Student: Which surface of the target does this binder cover? The target is accessory Sec system protein Asp3 from Lactococcus lactis: MNFEVKWNEFVNKIFTHGSEIKYINNGRGVYFQNLYFSSGSIIVQWSSAPYYPVTRTGLQLPLLKRGNAYNLNVALDETPKGSLLIRVSYYDRSEELIGAEIISLNGGEFIYPHNAFSYTIELINTGVSSLFFDKLTISESRLKKETLHKI

The starting design is a 90-residue minibinder: DDDDDDDDEEIEKALKRLLALAKNSEPLAIISEALAAFFLNLQTKKELKGKKSLLTKKQVDQLRKLIDKYFKDNPRLYRSYLRFIEELAQ

Structure prediction before any mutation:
């Protein structure tokens, strides 16, 4: 499996307050700028279980097999460098958060927990002024079924 | 056995790794990414466990020294990291 995650205006959440956002080439790239929003805030969130009327463009995130390991890769330019990270969050049937993993922009692996019913992927602000989002992909990994801690 | 003791040890180990990475003259972008990851992992632990404070005063002092040394000339990152400390130390 190799799934391309797209950032369009119909994804589950986008931080729009005070933001400048330009969608380039029908979502093949996104420019985002915000000089004022809080550290730790979600820039954009994709969901495996978005509210039904959110989009008609298909899946935002792929269906994952519980217990399987996946690789996450991202192509993104941020200013200043080191100013954002990726968070993968897992939710149970009651939509309660049961775990999360912080992943580097250099990419990383995560294991989809056997007690997860849905998940989100988020770009998290840790000091960003601007970014250009090109691509984020999820692929299957066979090398690790028990994740190592990521920093 | 109490999960709090294991968390305190993991936080201290993660901080020591962060300080060692910075001391080894890594590129600034790698240091900033590691520092941000340290903060976000703690923020996530706070959310999952409902704890008010995850950082000791000694750890706050160590983090402020790191931030002052490497990020004083980068006001976006400097301000962001100080905000994280405020939120995590209460």
């Amino acid at each position: 499996m190799n799934f391309e995650v797209k950032w369009n205006e119909f994804v589950n959440k986008i931080f729009t307050h005070g933001s400048e956002i330009k969608y380039i080439n029908n979502g093949r790239g996104v420019y985002f700028q915000n000089l004022y929003f809080s550290s730790g805030s979600i820039i954009v969130q994709w969901s495996s279980a978005p509210y039904y009327p959110v989009t008609r463009t298909g899946l935002q995130l792929p269906l994952l097999k519980r217990g399987n390991a996946y690789n996450l890769n991202v192509a993104l330019d941020e200013t200043p460098k080191g100013s954002l990270l990726i968070r993968v969050s897992y939710y149970d049937r009651s939509e309660e958060l049961i775990g999360a993993e912080i992943i580097s922009l250099n990419g990383g692996e995560f294991i989809y927990p056997h007690n997860a019913f849905s998940y989100t992927i988020e770009l998290i602000n840790t000091g960003v002024s601007s970014l250009f989002f090109d691509k984020l992909t999820i692929s299957e990994s066979r090398l690790k079924k028990e994740t190592l801690h990521k920093i | 056995d109490d999960d709090d003791d294991d968390d305190d040890e993991e936080i201290e180990k993660a901080l020591k790794r962060l300080l060692a990475l910075a001391k080894n003259s890594e590129p600034l972008a790698i240091i900033s990414e590691a520092l941000a990851a340290f903060f976000l992992n703690l923020q996530t632990k706070k959310e999952l466990k409902g704890k008010k404070s995850l950082l000791t005063k000694k750890q706050v002092d160590q983090l402020r020294k790191l931030i002052d040394k490497y990020f004083k000339d980068n006001p976006r990152l400097y301000r962001s990291y100080l905000r994280f400390i405020e939120e995590l130390a209460q």

Tutor: It covers a patch of strands and the neighbouring loops. Binder helix 2 crosses the target's hydrophobic Leu85, Ile102 and Ile124, while helix 4 meets the target loops around Ser39 and Thr126. Every structure and outcome here is computed, with no binding measured.

Student: Taking the best design so far as the template, what does histidine in place of Gln43 do?

Tutor: The candidate ranks lower. Gln43 only grazes target Gly40 and Arg87, and histidine finds no lasting partner. Binder Glu47 also leaves target Leu97, but these small changes explain little.

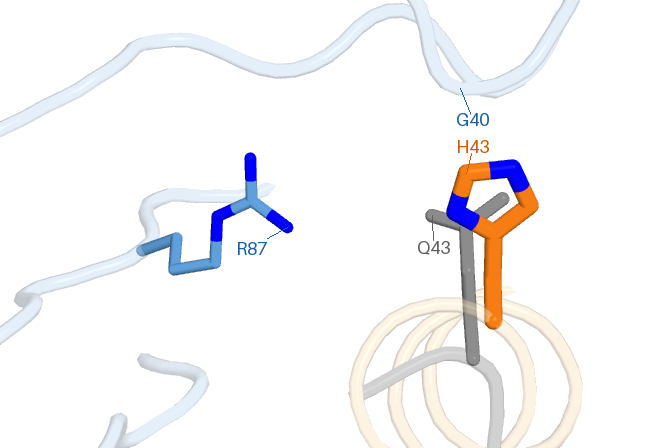
Histidine in place of Gln43 near target Gly40 and Arg87, with the old side chain gray, the new orange and target residues blue. Throughout, dashed lines are the polar contacts of just the one model drawn; the discussion ignores those that don't recur across predictions.

Student: And leucine in place of Ser32, with histidine in place of Glu33?

Tutor: That is a far poorer predicted binder. Leucine loses serine's contact with target Gly82. Histidine still touches target Ser104 but lacks glutamate's hydrogen bonds to it and to the Leu105 backbone. Either edit could be responsible.

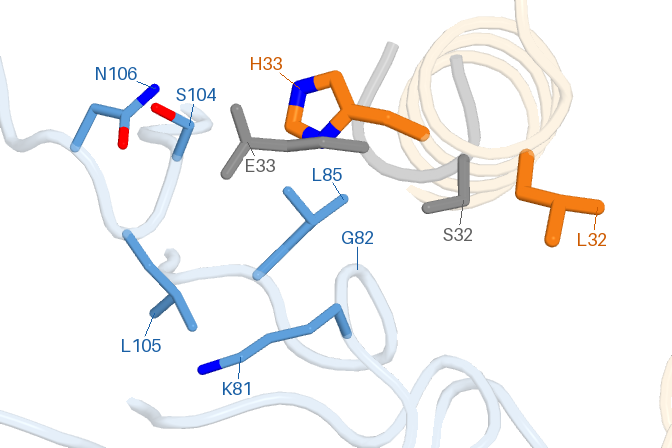
Leucine and histidine in place of Ser32 and Glu33, near target Gly82, Ser104 and Leu105.

Student: What about glutamine in place of Arg76, on helix 4?

Tutor: It ranks about level, so the template stays. Arginine hydrogen-bonds to target Ser129 and the backbones of Asn34, Leu35 and Val128. Glutamine keeps the Val128 bond and touches target Gly127, while binder Arg83 reaches target Ser39, perhaps compensating.

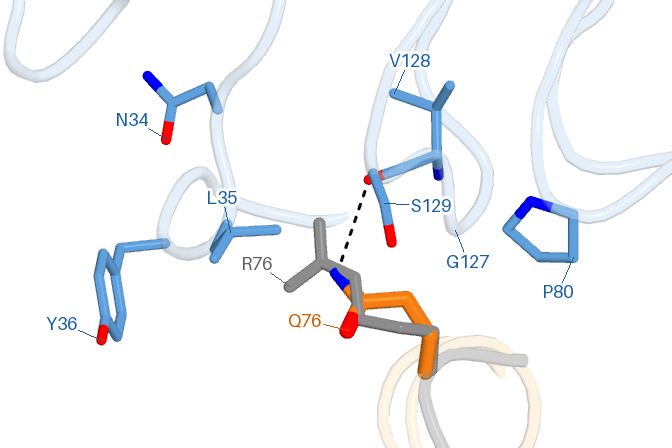
Glutamine in place of Arg76, near target Leu35, Gly127 and Val128.

Student: Aspartate in place of Arg76, plus isoleucine in place of Phe84?

Tutor: This ranks far lower, with no reliable placement on the target. Aspartate may be too short to reach arginine's partners, and isoleucine may not replace the ring lying against target Ser39, Gly40 and Thr126.

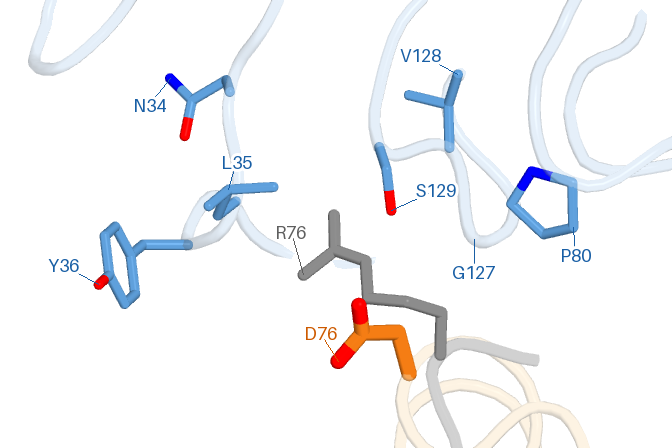
Aspartate in place of Arg76, overlaid on the template's pose near target Leu35 and Val128.

Student: How about lysine in place of Glu33 and aspartate in place of Ala36?

Tutor: The pair gives a far poorer predicted binder, whose position is uncertain. Lysine cannot accept hydrogen bonds as glutamate does, and aspartate would bring charge against target Leu85 and Thr126, where alanine sits. Both are plausible causes.

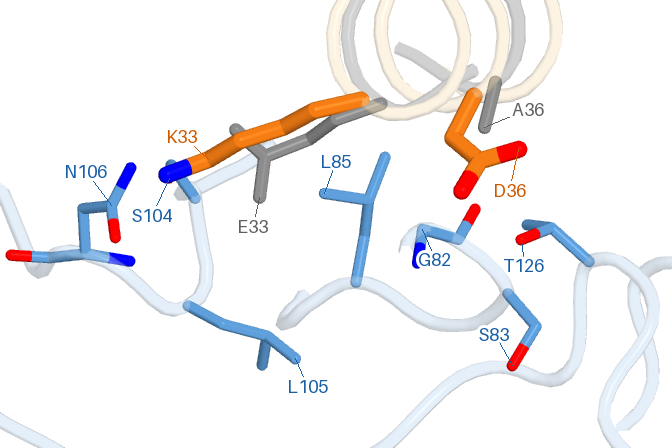
Lysine and aspartate in place of Glu33 and Ala36, overlaid on the template's pose near target Leu85, Ser104 and Thr126.

Student: What does methionine in place of Leu40 do?

Tutor: It is a better predicted binder and becomes the template. Both side chains nestle against target Leu85, Ile102, Ile124 and Thr126. Target Arg87, however, gains a hydrogen bond with binder Thr44 and a salt bridge with binder Glu47, which leaves target Leu97. Binder Glu33 slips off target Leu85. Flexible methionine may let the helix settle differently.

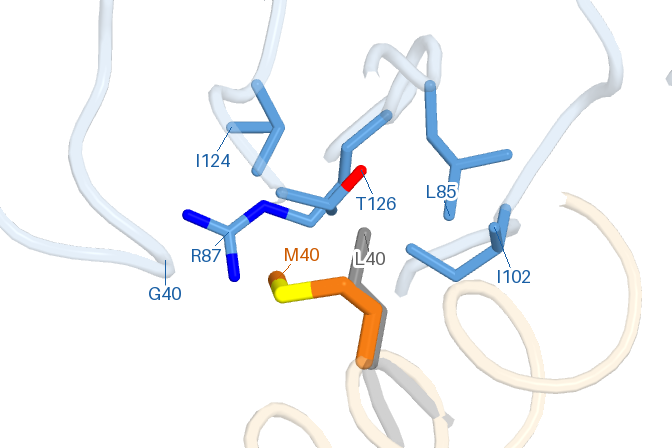
Methionine in place of Leu40, near target Leu85, Arg87, Ile102 and Ile124.

Student: And isoleucine in place of Asn41?

Tutor: It ranks lower. Isoleucine keeps the contact with target Ile102 and adds His149 and Ile151 in the target's tail. But binder Met40 loses Ile102, and binder Glu33 loses its bond to target Ser104, suggesting a poor trade of central contacts for peripheral ones.

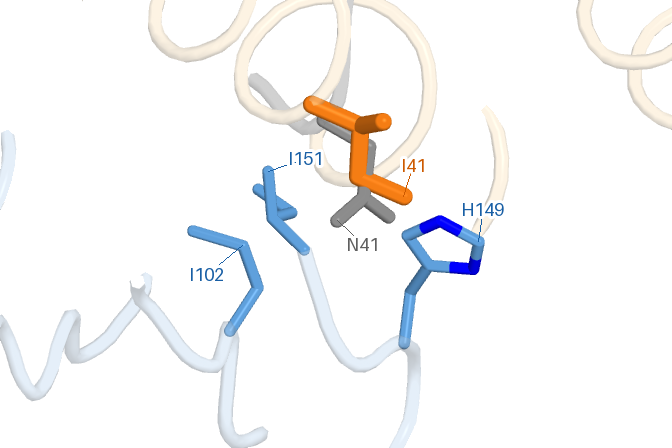
Isoleucine in place of Asn41, near target Ile102, His149 and Ile151.

Student: What about glycine in place of Ala36, with glutamate in place of Arg83?

Tutor: This candidate ranks higher, and both edits join the template. Glycine only brushes alanine's partners, target Leu85 and Thr126. Where arginine has no stable contact, glutamate hydrogen-bonds to the side chain and backbone of target Ser39. That may outweigh binder Arg76 releasing target Asn34 and Leu35, though neither edit is tested alone.

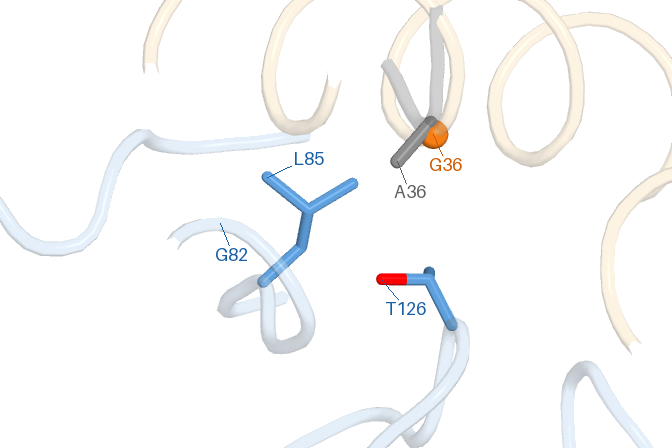
Glycine in place of Ala36, near target Gly82, Leu85 and Thr126.

Student: How does glutamine in place of Arg76 fare on this template?

Tutor: Here it ranks lower. Glutamine keeps the bond to the target's Val128 backbone but lacks arginine's packing against Gly127 and Val128, and binder Arg79 loses its bond to target Leu35. The edit's effect appears to depend on its surroundings.

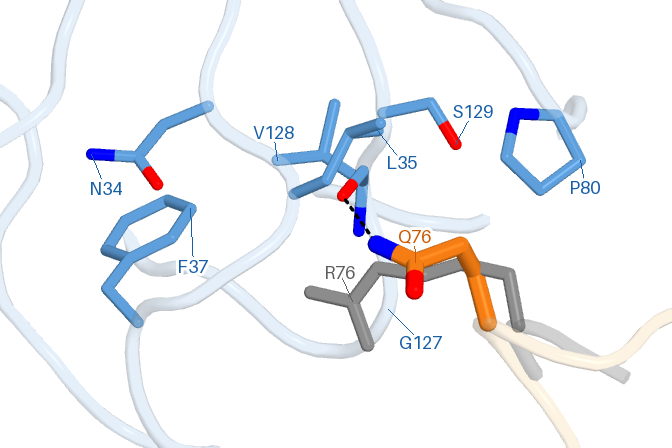
Glutamine in place of Arg76, near target Leu35, Gly127 and Val128.

Student: And leucine back in place of Met40?

Tutor: The ranking is essentially unchanged, so methionine stays. Leucine covers the same hydrophobic residues and adds target Thr126, while binder Thr44 loses its bond to target Arg87. Either side chain seems to suit this template.

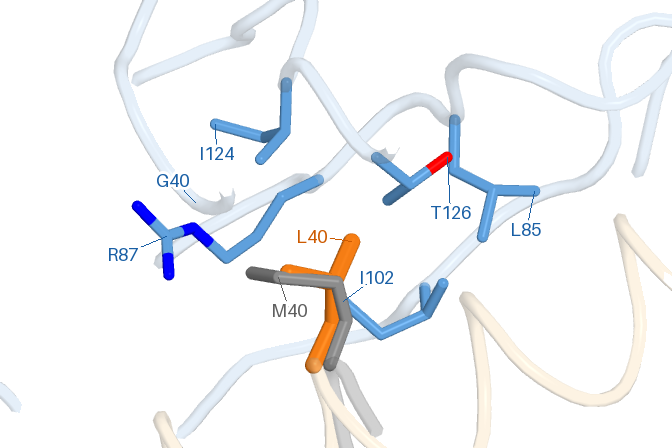
Leucine in place of Met40, near target Leu85, Ile102, Ile124 and Thr126.

Student: Glutamate in place of Gly36?

Tutor: It is a far poorer predicted binder, with no dependable docking. Glycine lies just off target Leu85 and Thr126, probably leaving too little room for a large, charged group. The earlier candidate with aspartate here fits that reading.

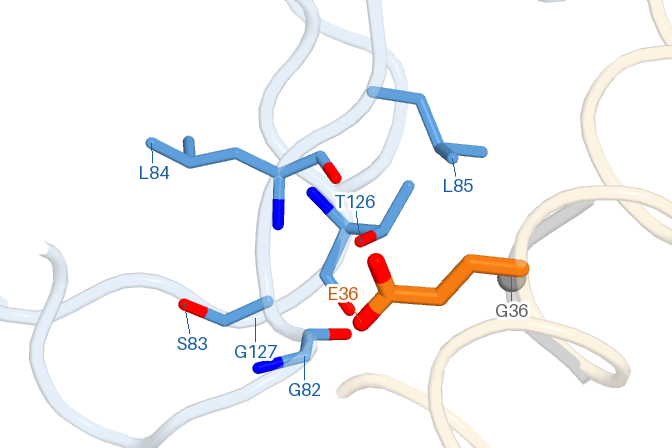
Glutamate in place of Gly36, overlaid on the template's pose near target Leu85 and Thr126.

Student: What about glutamate in place of Ala29 and threonine in place of Ser80?

Tutor: Together they rank lower. Glutamate touches target Lys81, as alanine does, without forming a salt bridge. Threonine rests against target Ser39, Thr126 and Gly127 but loses serine's hydrogen bonds to the first two, so its extra methyl may crowd the site.

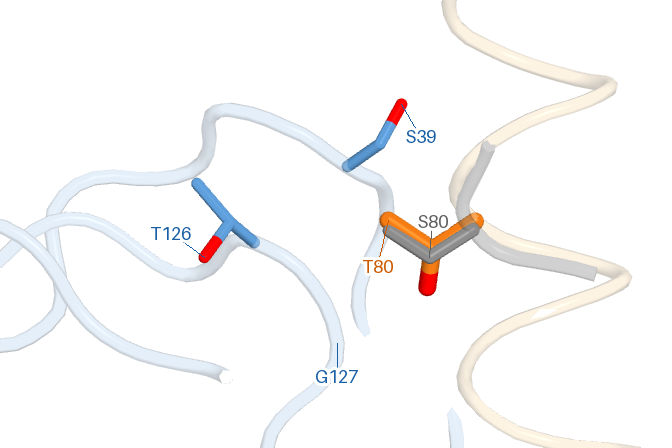
Threonine in place of Ser80, near target Ser39, Thr126 and Gly127.

Student: Threonine in place of Ser32, with lysine in place of Asn41?

Tutor: The result is a poorer predicted binder. Threonine stays against target Gly82 but loses serine's bond to its backbone, while lysine keeps the contact with target Ile102. The missing bond may matter, as may binder Glu33 leaving target Leu85.

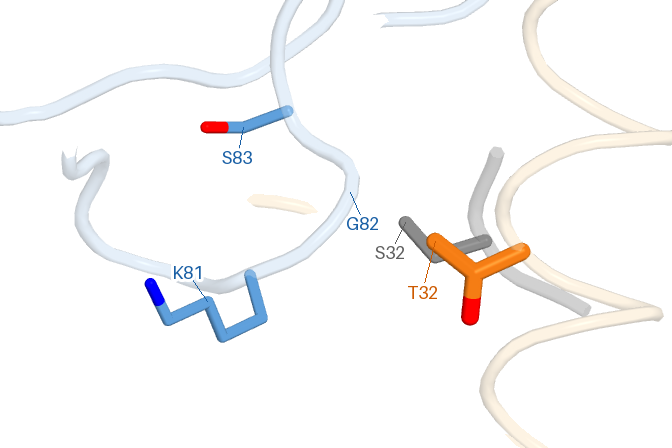
Threonine in place of Ser32, near target Lys81, Gly82 and Ser83.

Student: And tryptophan in place of Leu48, with tyrosine in place of Arg76?

Tutor: That ranks far lower, and the binder cannot be placed with confidence. Leucine lies along target Leu97, Ile98 and Gly99, and arginine against target Gly127 and Val128. A bulky ring might disrupt either fit.

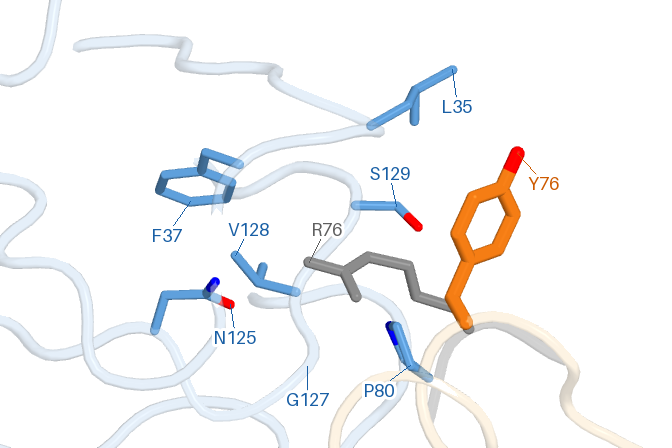
Tyrosine in place of Arg76, overlaid on the template's pose near target Gly127 and Val128.

Student: How about isoleucine in place of Asn41 and methionine in place of Phe84?

Tutor: They make a far poorer predicted binder. Isoleucine still meets target Ile102, but methionine keeps only target Ser39, losing Gly40 and Thr126. Binder Glu33 and Ser80 lose hydrogen bonding too. A flat ring probably covers glycine better, although this isoleucine alone also lowers the ranking on the earlier template.

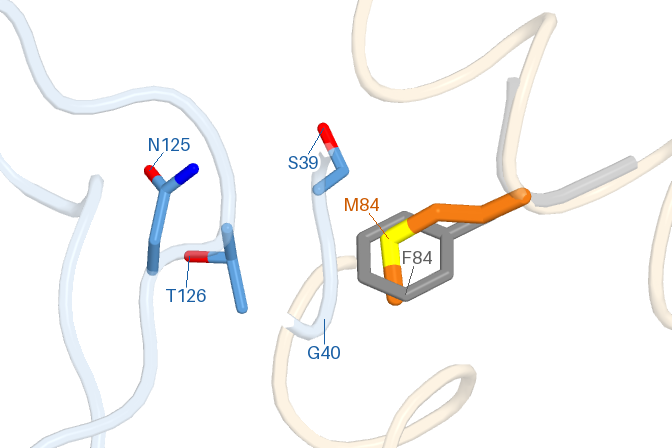
Methionine in place of Phe84, near target Ser39, Gly40 and Thr126.

Student: Tyrosine in place of Glu33, with valine in place of Asn41?

Tutor: This candidate ranks lower. Tyrosine bonds to target Glu78 and touches Gly82, abandoning target Leu85, Ser104 and Leu105, while valine keeps target Ile102. Binder Ser32 also loses its bond to Gly82, so the new contacts seem not to repay the old.

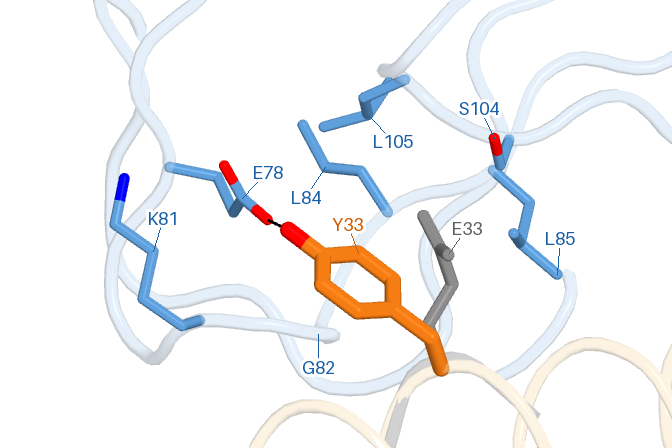
Tyrosine in place of Glu33, near target Glu78, Gly82 and Ser104.

Student: Which design is best overall?

Tutor: The one carrying Gly36, Met40 and Glu83 is a far better predicted binder than the start, with a confidently modelled interface: DDDDDDDDEEIEKALKRLLALAKNSEPLAIISEALGAFFMNLQTKKELKGKKSLLTKKQVDQLRKLIDKYFKDNPRLYRSYLEFIEELAQ

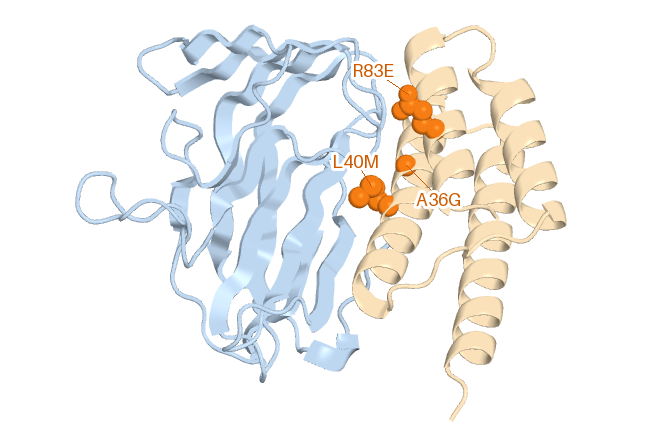
The final complex, with the target pale blue, the binder pale orange and side chains that differ from the start as orange spheres.

Student: So what does this target want from a binder?

Tutor: On helix 2, the predictions favor methionine or leucine at 40 over the target's hydrophobic strands, and a tiny residue at 36. Polar contacts flank them: Ser32 to target Gly82, Glu33 to target Ser104 and Leu105, and the binder's Thr44 and Glu47 to target Arg87. Binder Leu48 covers the edge of the patch.

On helix 4, they favor long Arg76 against target Val128, hydrogen bonds from binder Ser80 and Glu83 to target Ser39, and the ring of Phe84 over target Gly40.

They argue against an acidic residue at binder position 36, isoleucine at 41 and histidine at 43. Paired edits also suggest, less firmly, avoiding larger side chains at 32 and 80, or replacements for Glu33 and Phe84.